The target is xanthine dehydrogenase subunit E.

Target sequence: MPVTFHVNGEPVRHDGLADRRLLAILREDLALTGAKPGCEIGRCGACMVWLDGEPVNACLVMAWQLDGRRVTTIESVAADPGSAPVRDTLAACGAVQCGYCNAGLVMAMTWLHAHPTLPDRAEAAASLCGNVCRCTGYGGVSRAIETLFPASG

Starting minibinder sequence: PSVHMKQFDKAMKLMMEEGPEEKKDLALAFLDEMIRRFKKLGDDEENREIVAIARRYKNLLLRKF

Predicted starting complex, target first:
């Protein structure tokens, strides 16, 4: 059964394997390579996209789950002025050195920053734990969180 | 529960949603692959917790009506 969904506002039809991963569809079938392969088991967050407005790891989403849904990737979010506070803050804080982490981090942080109820720093840090590079991203990302999110109580 | 485990559990819940007739077999194959990959990463507590979650969802699928 073919699957039809939207990616960045454009209709997409998938006629292939029902269990083809969304990450593979984006990168290999649509040439949208901003979402990066990493662990492919949902651990690292490098493949993060929005599905129906909520962050998910594209490596864990199968084609059959996409029918009638909307996918938003970094290619769209980075072009949207709404992500500028996050992108500019990450750049100013030096948090952009790891190319594999950057797209997923922008996706997660933009989603958090655009929420009607802005989380405090502790909540933001906890939500972003899966998107933080273990070896290098902590200091710059921590400073960006301090800039973008209010202090805890 | 850790944020990592919450994100993994969210992904597993998506997998349990309604789908095509072959969904059960596809979901079982995916869960087996997840278990295999996490076991290869090592025997730390986080990997063991992820494997336990994947096994619980696998058992739910096998007992499904």
């Amino acid at each position: 059964m073919p699957v039809t969904f939207h990616v960045n506002g454009e209709p997409v039809r998938h006629d292939g394997l029902a269990d083809r991963r969304l990450l593979a569809i984006l990168r290999e079938d649509l040439a949208l390579t901003g979402a990066k392969p990493g662990c492919e088991i949902g651990r690292c967050g490098a493949c993060m996209v929005w599905l129906d407005g909520e962050p998910v790891n594209a490596c864990l989403v199968m084609a059959w789950q996409l029918d009638g849904r909307r996918v938003t990737t970094i290619e769209s979010v980075a072009a949207d002025p709404g992500s500028a506070p996050v992108r500019d803050t990450l750049a100013a804080c030096g948090a952009v050195q790891c190319g594999y982490c950057n797209a997923g981090l922008v996706m997660a942080m933009t989603w958090l920053h655009a929420h009607p109820t802005l989380p405090d720093r502790a909540e933001a840090a906890a939500s972003l734990c899966g998107n933080v590079c273990r070896c290098t991203g902590y200091g710059g990302v921590s400073r960006a969180i301090e800039t973008l999110f209010p202090a805890s109580g | 529960p850790s944020v990592h485990m919450k994100q993994f559990d969210k992904a597993m819940k998506l997998m349990m949603e309604e789908g095509p007739e072959e969904k059960k077999d596809l979901a079982l194959a995916f869960l087996d692959e997840m278990i295999r990959r996490f076991k290869k990463l090592g025997d730390d507590e986080e990997n063991r917790e992820i494997v336990a979650i994947a096994r619980r969802y696998k058992n739910l699928l096998l007992r499904k009506f």

All structures and effects described here are computed, with outcomes judged from interface scores and not from experiment.

The first trial makes the substitution p.Leu26Lys in helix 2 of the binder, and the predicted effect is negative. Leu26 rests against target Asp19. A lysine might be expected to pair with that acid, but the variant cannot be placed reliably on the target, so its contacts are unknown. Leu26 stays.

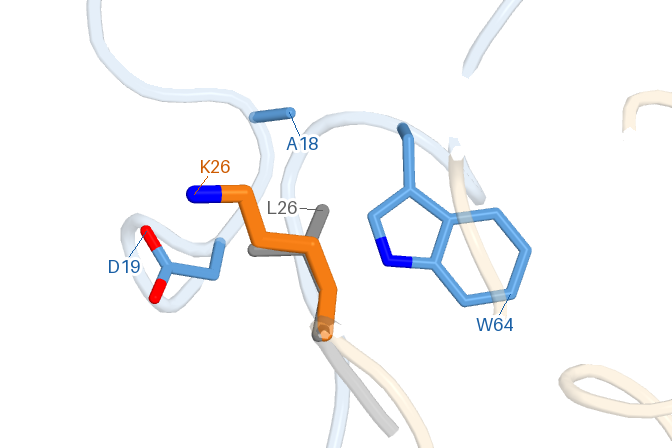
The substitution p.Leu26Lys, with the old side chain in gray, the new one in orange, and target Ala18, Asp19 and Trp64 in blue. Here and below, any dashes link polar atoms that lie close in one sampled model; a bond that most other predictions lack is treated as absent in the text.

With p.Lys10Met, in helix 1, the design is predicted to bind worse than the start. Binder Lys10 forms a salt bridge with target Glu54 and a hydrogen bond to the backbone of target Pro55. The variant has no dependable binding model, but a methionine side chain can make neither interaction, which probably accounts for the loss. Lys10 is retained.

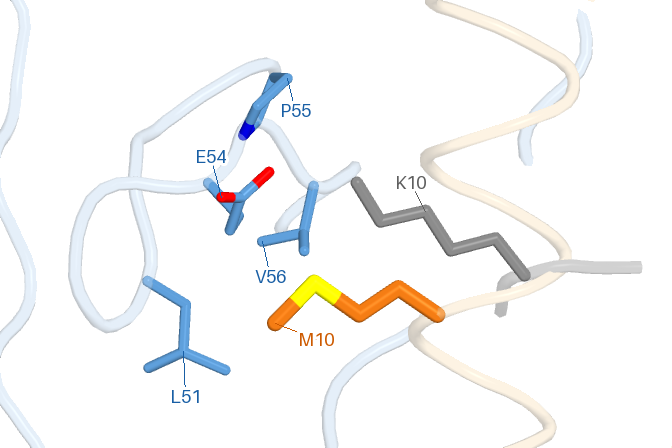
The site of p.Lys10Met, with target Leu51, Glu54, Pro55 and Val56.

In the loop after helix 1, p.Lys23Leu is computed to be unfavorable. Binder Lys23 lies against target Trp64, whereas the leucine variant settles into no convincing arrangement. Hydrophobicity alone is apparently not enough beside this tryptophan, and the start remains the best design so far.

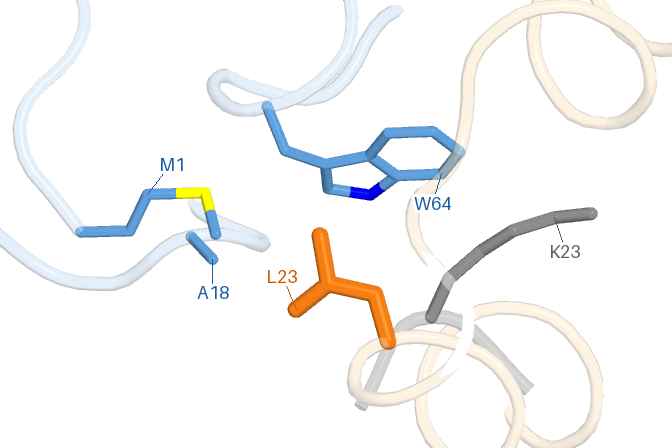
The site of p.Lys23Leu, with target Met1, Ala18 and Trp64.

The helix 1 substitution p.Phe8Ile leaves predicted affinity about the same. Both side chains only graze target Ile41, so the ring may have little to contribute in this design. Elsewhere, gains such as binder Met15 meeting target Gln65 come with losses such as the hydrogen bond from binder Asn47 to target Arg43. Phe8 is kept.

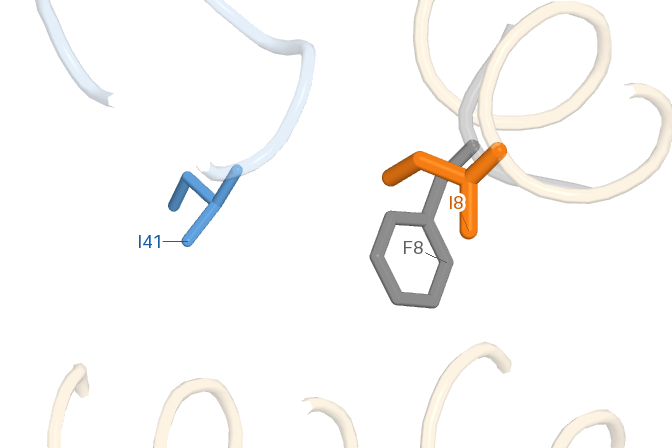
The substitution p.Phe8Ile beside target Ile41.

Next comes p.Phe38His, in helix 2, and predicted affinity rises. Histidine packs against target Ile41 as phenylalanine does. The neighboring binder Arg37 gains a hydrogen bond to the backbone of target Cys39, while binder Lys23 and Leu26 reach target Ala18 and Trp64, respectively. A smaller, more polar ring plausibly suits a target loop that offers backbone groups as well as a hydrophobic side chain. This variant becomes the best design so far.

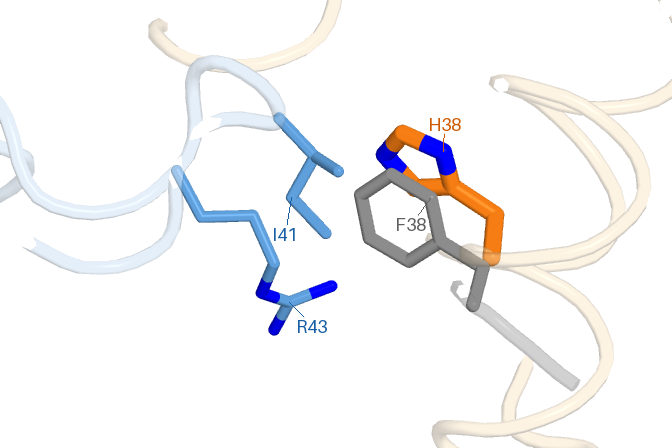
The site of p.Phe38His, with target Ile41 and Arg43.

At the same position, p.His38Glu has a strongly negative predicted effect. The ring that covers target Ile41 is gone, and no trustworthy complex emerges. Although target Arg43 is nearby, a carboxylate seems a poor replacement for the packing that both phenylalanine and histidine provide. His38 is carried forward.

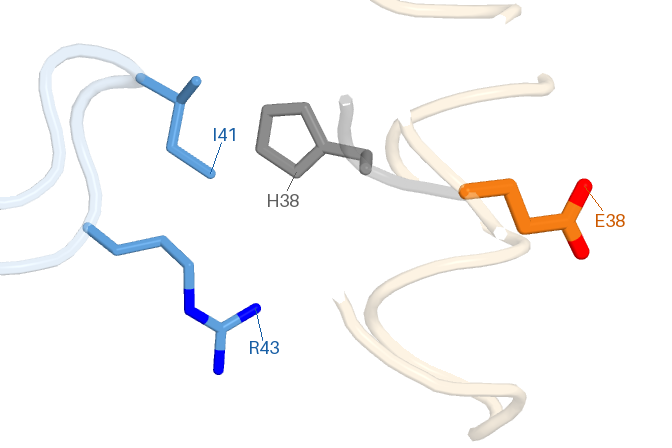
The p.His38Glu variant laid onto the earlier design's pose, with target Ile41 and Arg43.

Tried on the His38 design, p.Lys10Met is inferior by the score. This time the complex can be modelled: methionine touches target Glu54, but the salt bridge and the hydrogen bond to target Pro55 disappear. New contacts elsewhere, including binder Phe8 against target Leu60, do not appear to compensate. Both trials of this substitution point to the value of the charged amino group, and Lys10 stays.

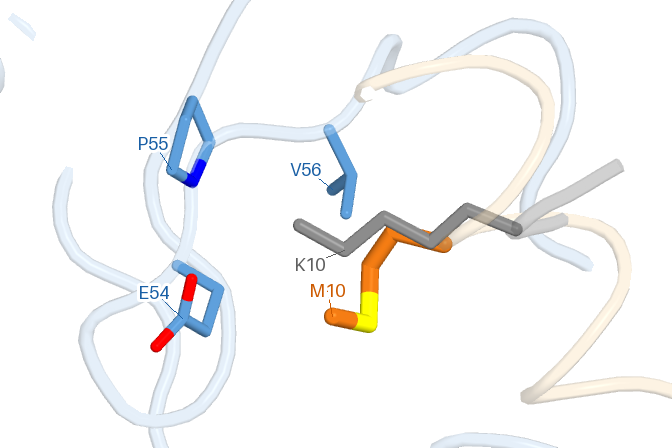
The site of p.Lys10Met, with target Glu54, Pro55 and Val56.

The loop substitution p.Lys23His is computed to be favorable. Lysine touches target Ala18 and Trp64, while histidine keeps only Trp64. Around it, binder Met15 gains contact with target Gln65 and binder Glu18 with target Trp64, although binder Leu26 leaves that tryptophan. A compact aromatic ring may fit the indole better than either lysine or leucine does. His23 joins His38 in the best design so far.

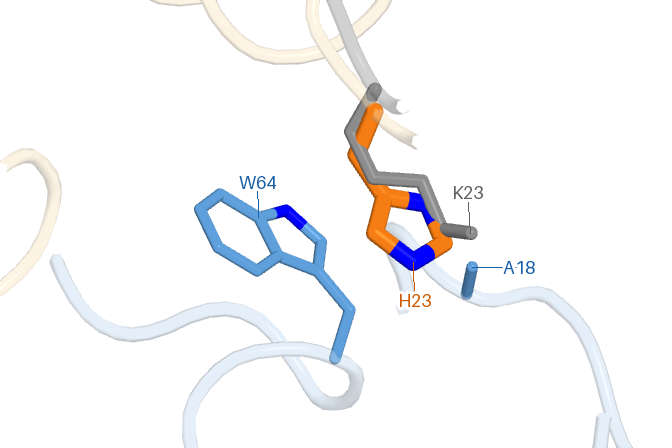
The substitution p.Lys23His beside target Ala18 and Trp64.

In helix 3, p.Ile50Tyr gives a design that is predicted to bind better. Isoleucine has no lasting contact with the target, but the longer tyrosine reaches target Arg43. Aromatic rings pack well against arginine, a likely reason for the gain. Helix 1 also adjusts: binder Gln7 forms a hydrogen bond to the backbone of target Pro55, and binder His4 trades contacts with target Ile41 and Gly42 for one with Cys44. Tyr50 is adopted.

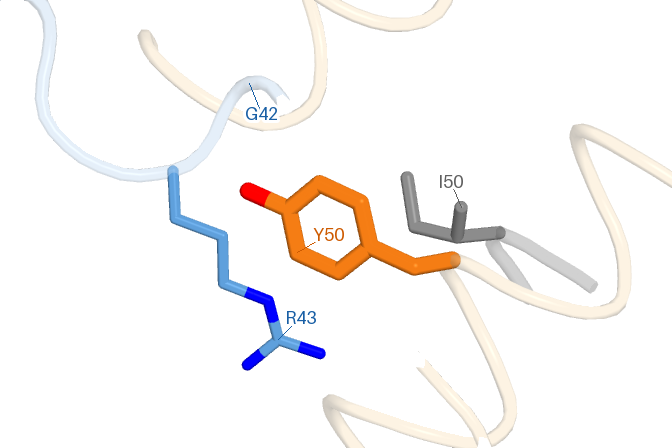
The site of p.Ile50Tyr, with target Gly42 and Arg43.

When p.His23Lys restores the original loop residue, predicted affinity falls sharply. Lysine keeps the contact with target Trp64 and adds target Ala18, so touching more residues is no guarantee of improvement. Farther away, binder Val3 loses target Ser127, and binder Gln7 loses its hydrogen bond to target Pro55. This suggests that the loop residue influences how all of helix 1 sits. His23 remains.

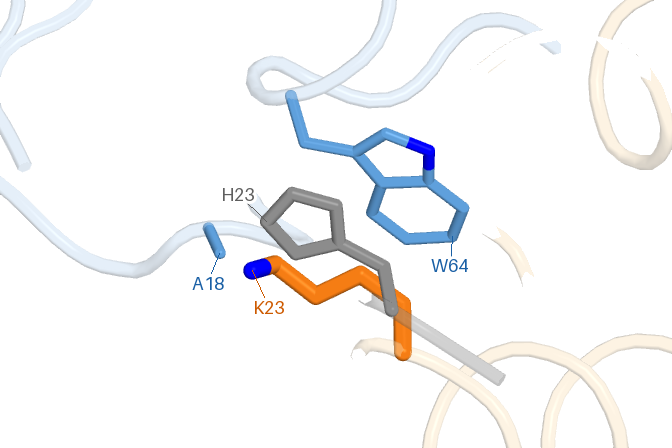
The substitution p.His23Lys beside target Ala18 and Trp64.

The predicted effect of p.Phe30Tyr, in helix 2, is strongly negative. Both rings lie against target Arg21, Leu60 and Met62, and tyrosine even adds a hydrogen bond to the Leu60 backbone. However, binder His4, Gln7 and Phe8 lose their respective contacts with target Cys44, Pro55 and Ile41. Making room for the hydroxyl may shift the binder at a cost that one hydrogen bond cannot repay. Phe30 is retained.

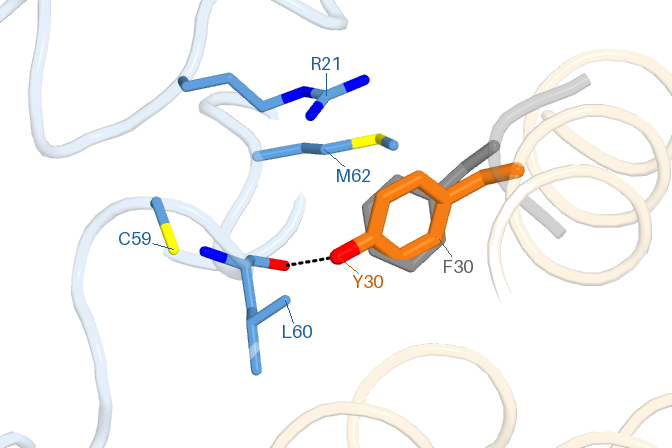
The site of p.Phe30Tyr, with target Arg21, Cys59, Leu60 and Met62.

One turn along helix 2, p.Met34Ile is computed to be unfavorable. Either residue packs against target Ile41, so the local contacts do not explain the result. Binder Gln7 and Lys10 both lose their hydrogen bonds to target Pro55, perhaps because the rigid, branched isoleucine seats the binder differently from the flexible methionine. Met34 stays.

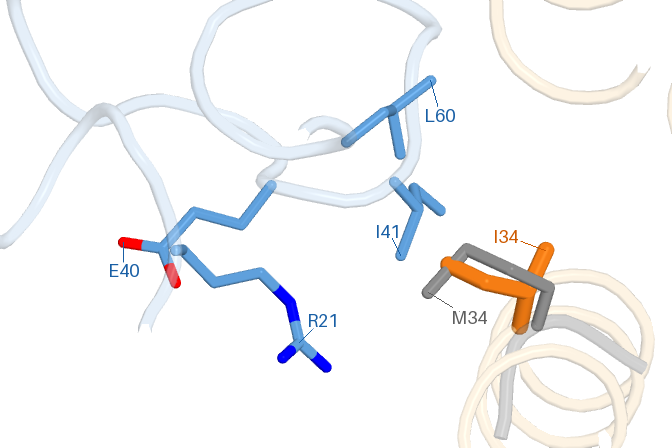
The site of p.Met34Ile, with target Arg21, Glu40, Ile41 and Leu60.

Near the beginning of helix 1, p.Val3Tyr is superior by the score. Valine touches target Ser127 and Leu128. Tyrosine keeps both, extends to target Ala108 and Ala124, and forms a hydrogen bond to Ser127 through its own backbone. The small alanines probably leave room for a large ring to cover more of this helical surface. Tyr3 enters the best design so far.

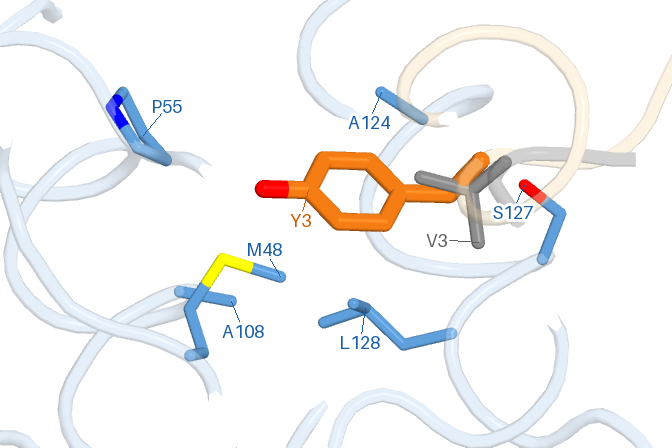
The site of p.Val3Tyr, with target Met48, Pro55, Ala108, Ala124, Ser127 and Leu128.

With Tyr3 in place, p.His23Lys is tried again, and the variant is predicted to bind worse. Lysine once more touches target Ala18 as well as Trp64, but binder Pro20 leaves that tryptophan and binder Glu18 loses its hydrogen bond to target Gln65. Histidine is thus favored over lysine in three different backgrounds, and it is kept.

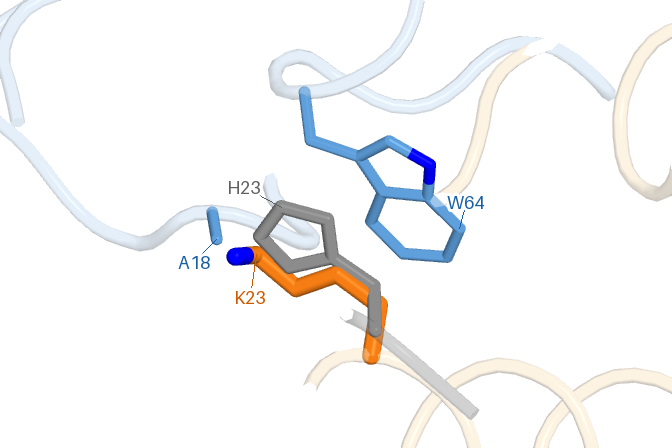
A close view of p.His23Lys, with target Ala18 and Trp64.

The substitution p.Leu14Arg, in helix 1, is computed to be roughly neutral. Leucine makes no consistent target contact here, while arginine reaches target Val56. At the same time, binder Lys10 loses its salt bridge with target Glu54, so gains and losses may cancel. Leu14 remains.

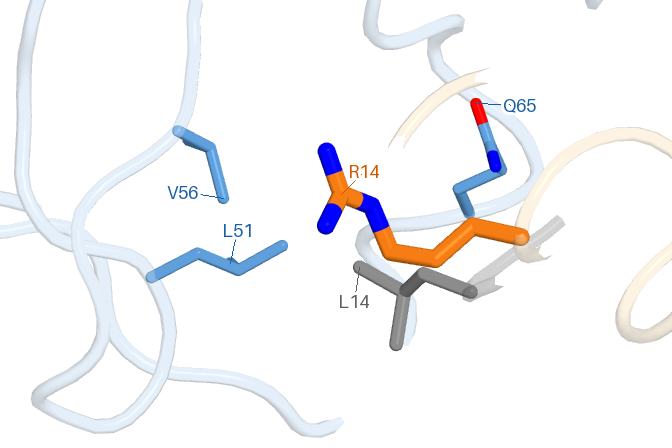
The site of p.Leu14Arg, with target Leu51, Val56 and Gln65.

In helix 2, p.Leu26Val makes little difference to predicted affinity. Leucine touches target Ala18 and Asp19, and the shorter valine keeps only Asp19. The position seems to tolerate a smaller hydrophobic residue, in contrast to the lysine tried on the starting design. The substitution is not carried forward.

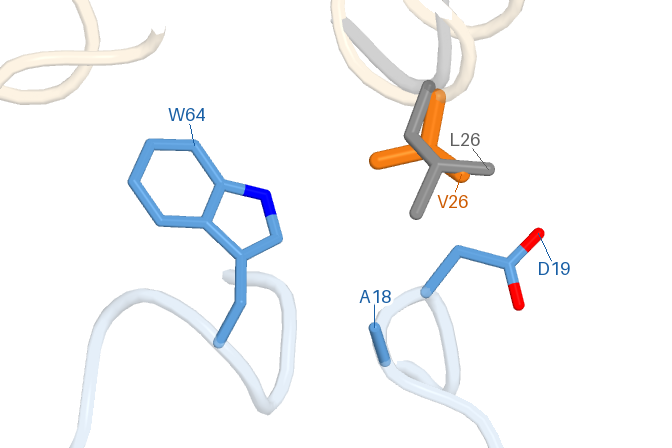
The site of p.Leu26Val, with target Ala18, Asp19 and Trp64.

The best design overall combines p.Val3Tyr, p.Lys23His, p.Phe38His and p.Ile50Tyr, and it is predicted to bind far better than the start.

Final sequence: PSYHMKQFDKAMKLMMEEGPEEHKDLALAFLDEMIRRHKKLGDDEENREYVAIARRYKNLLLRKF

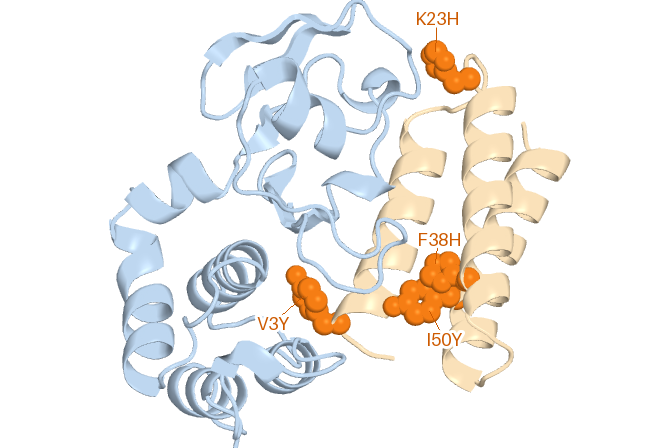
The whole final complex, with the target in pale blue, the binder in pale orange and the side chains that differ from the start as orange spheres.

Against this target, the predictions favor rings at several separate patches. Binder position 3 does best with a large aromatic residue across target Ala108, Ala124, Ser127 and Leu128, and binder position 23 with histidine against target Trp64. The target loop bearing Ile41 and Arg43 is best served by binder His38, which in the final model hydrogen-bonds to both, together with a flexible Met34 and an aromatic Tyr50. Binder Phe30 supplies a nonpolar ring for target Arg21, Leu60 and Met62, and binder Lys10 supplies a positive charge for target Glu54 and a hydrogen bond donor for the Pro55 backbone.

Binder positions 8, 14 and 26 tolerate isoleucine, arginine and valine, respectively, without predicted benefit. The predictions disfavor methionine at 10, leucine or lysine at 23, lysine at 26 and isoleucine at 34, and they weigh heavily against tyrosine at 30 and glutamate at 38. A nearby opposite charge or an extra hydrogen bond is not enough on its own: the favored side chains fit their own patch while leaving the rest of the interface well seated.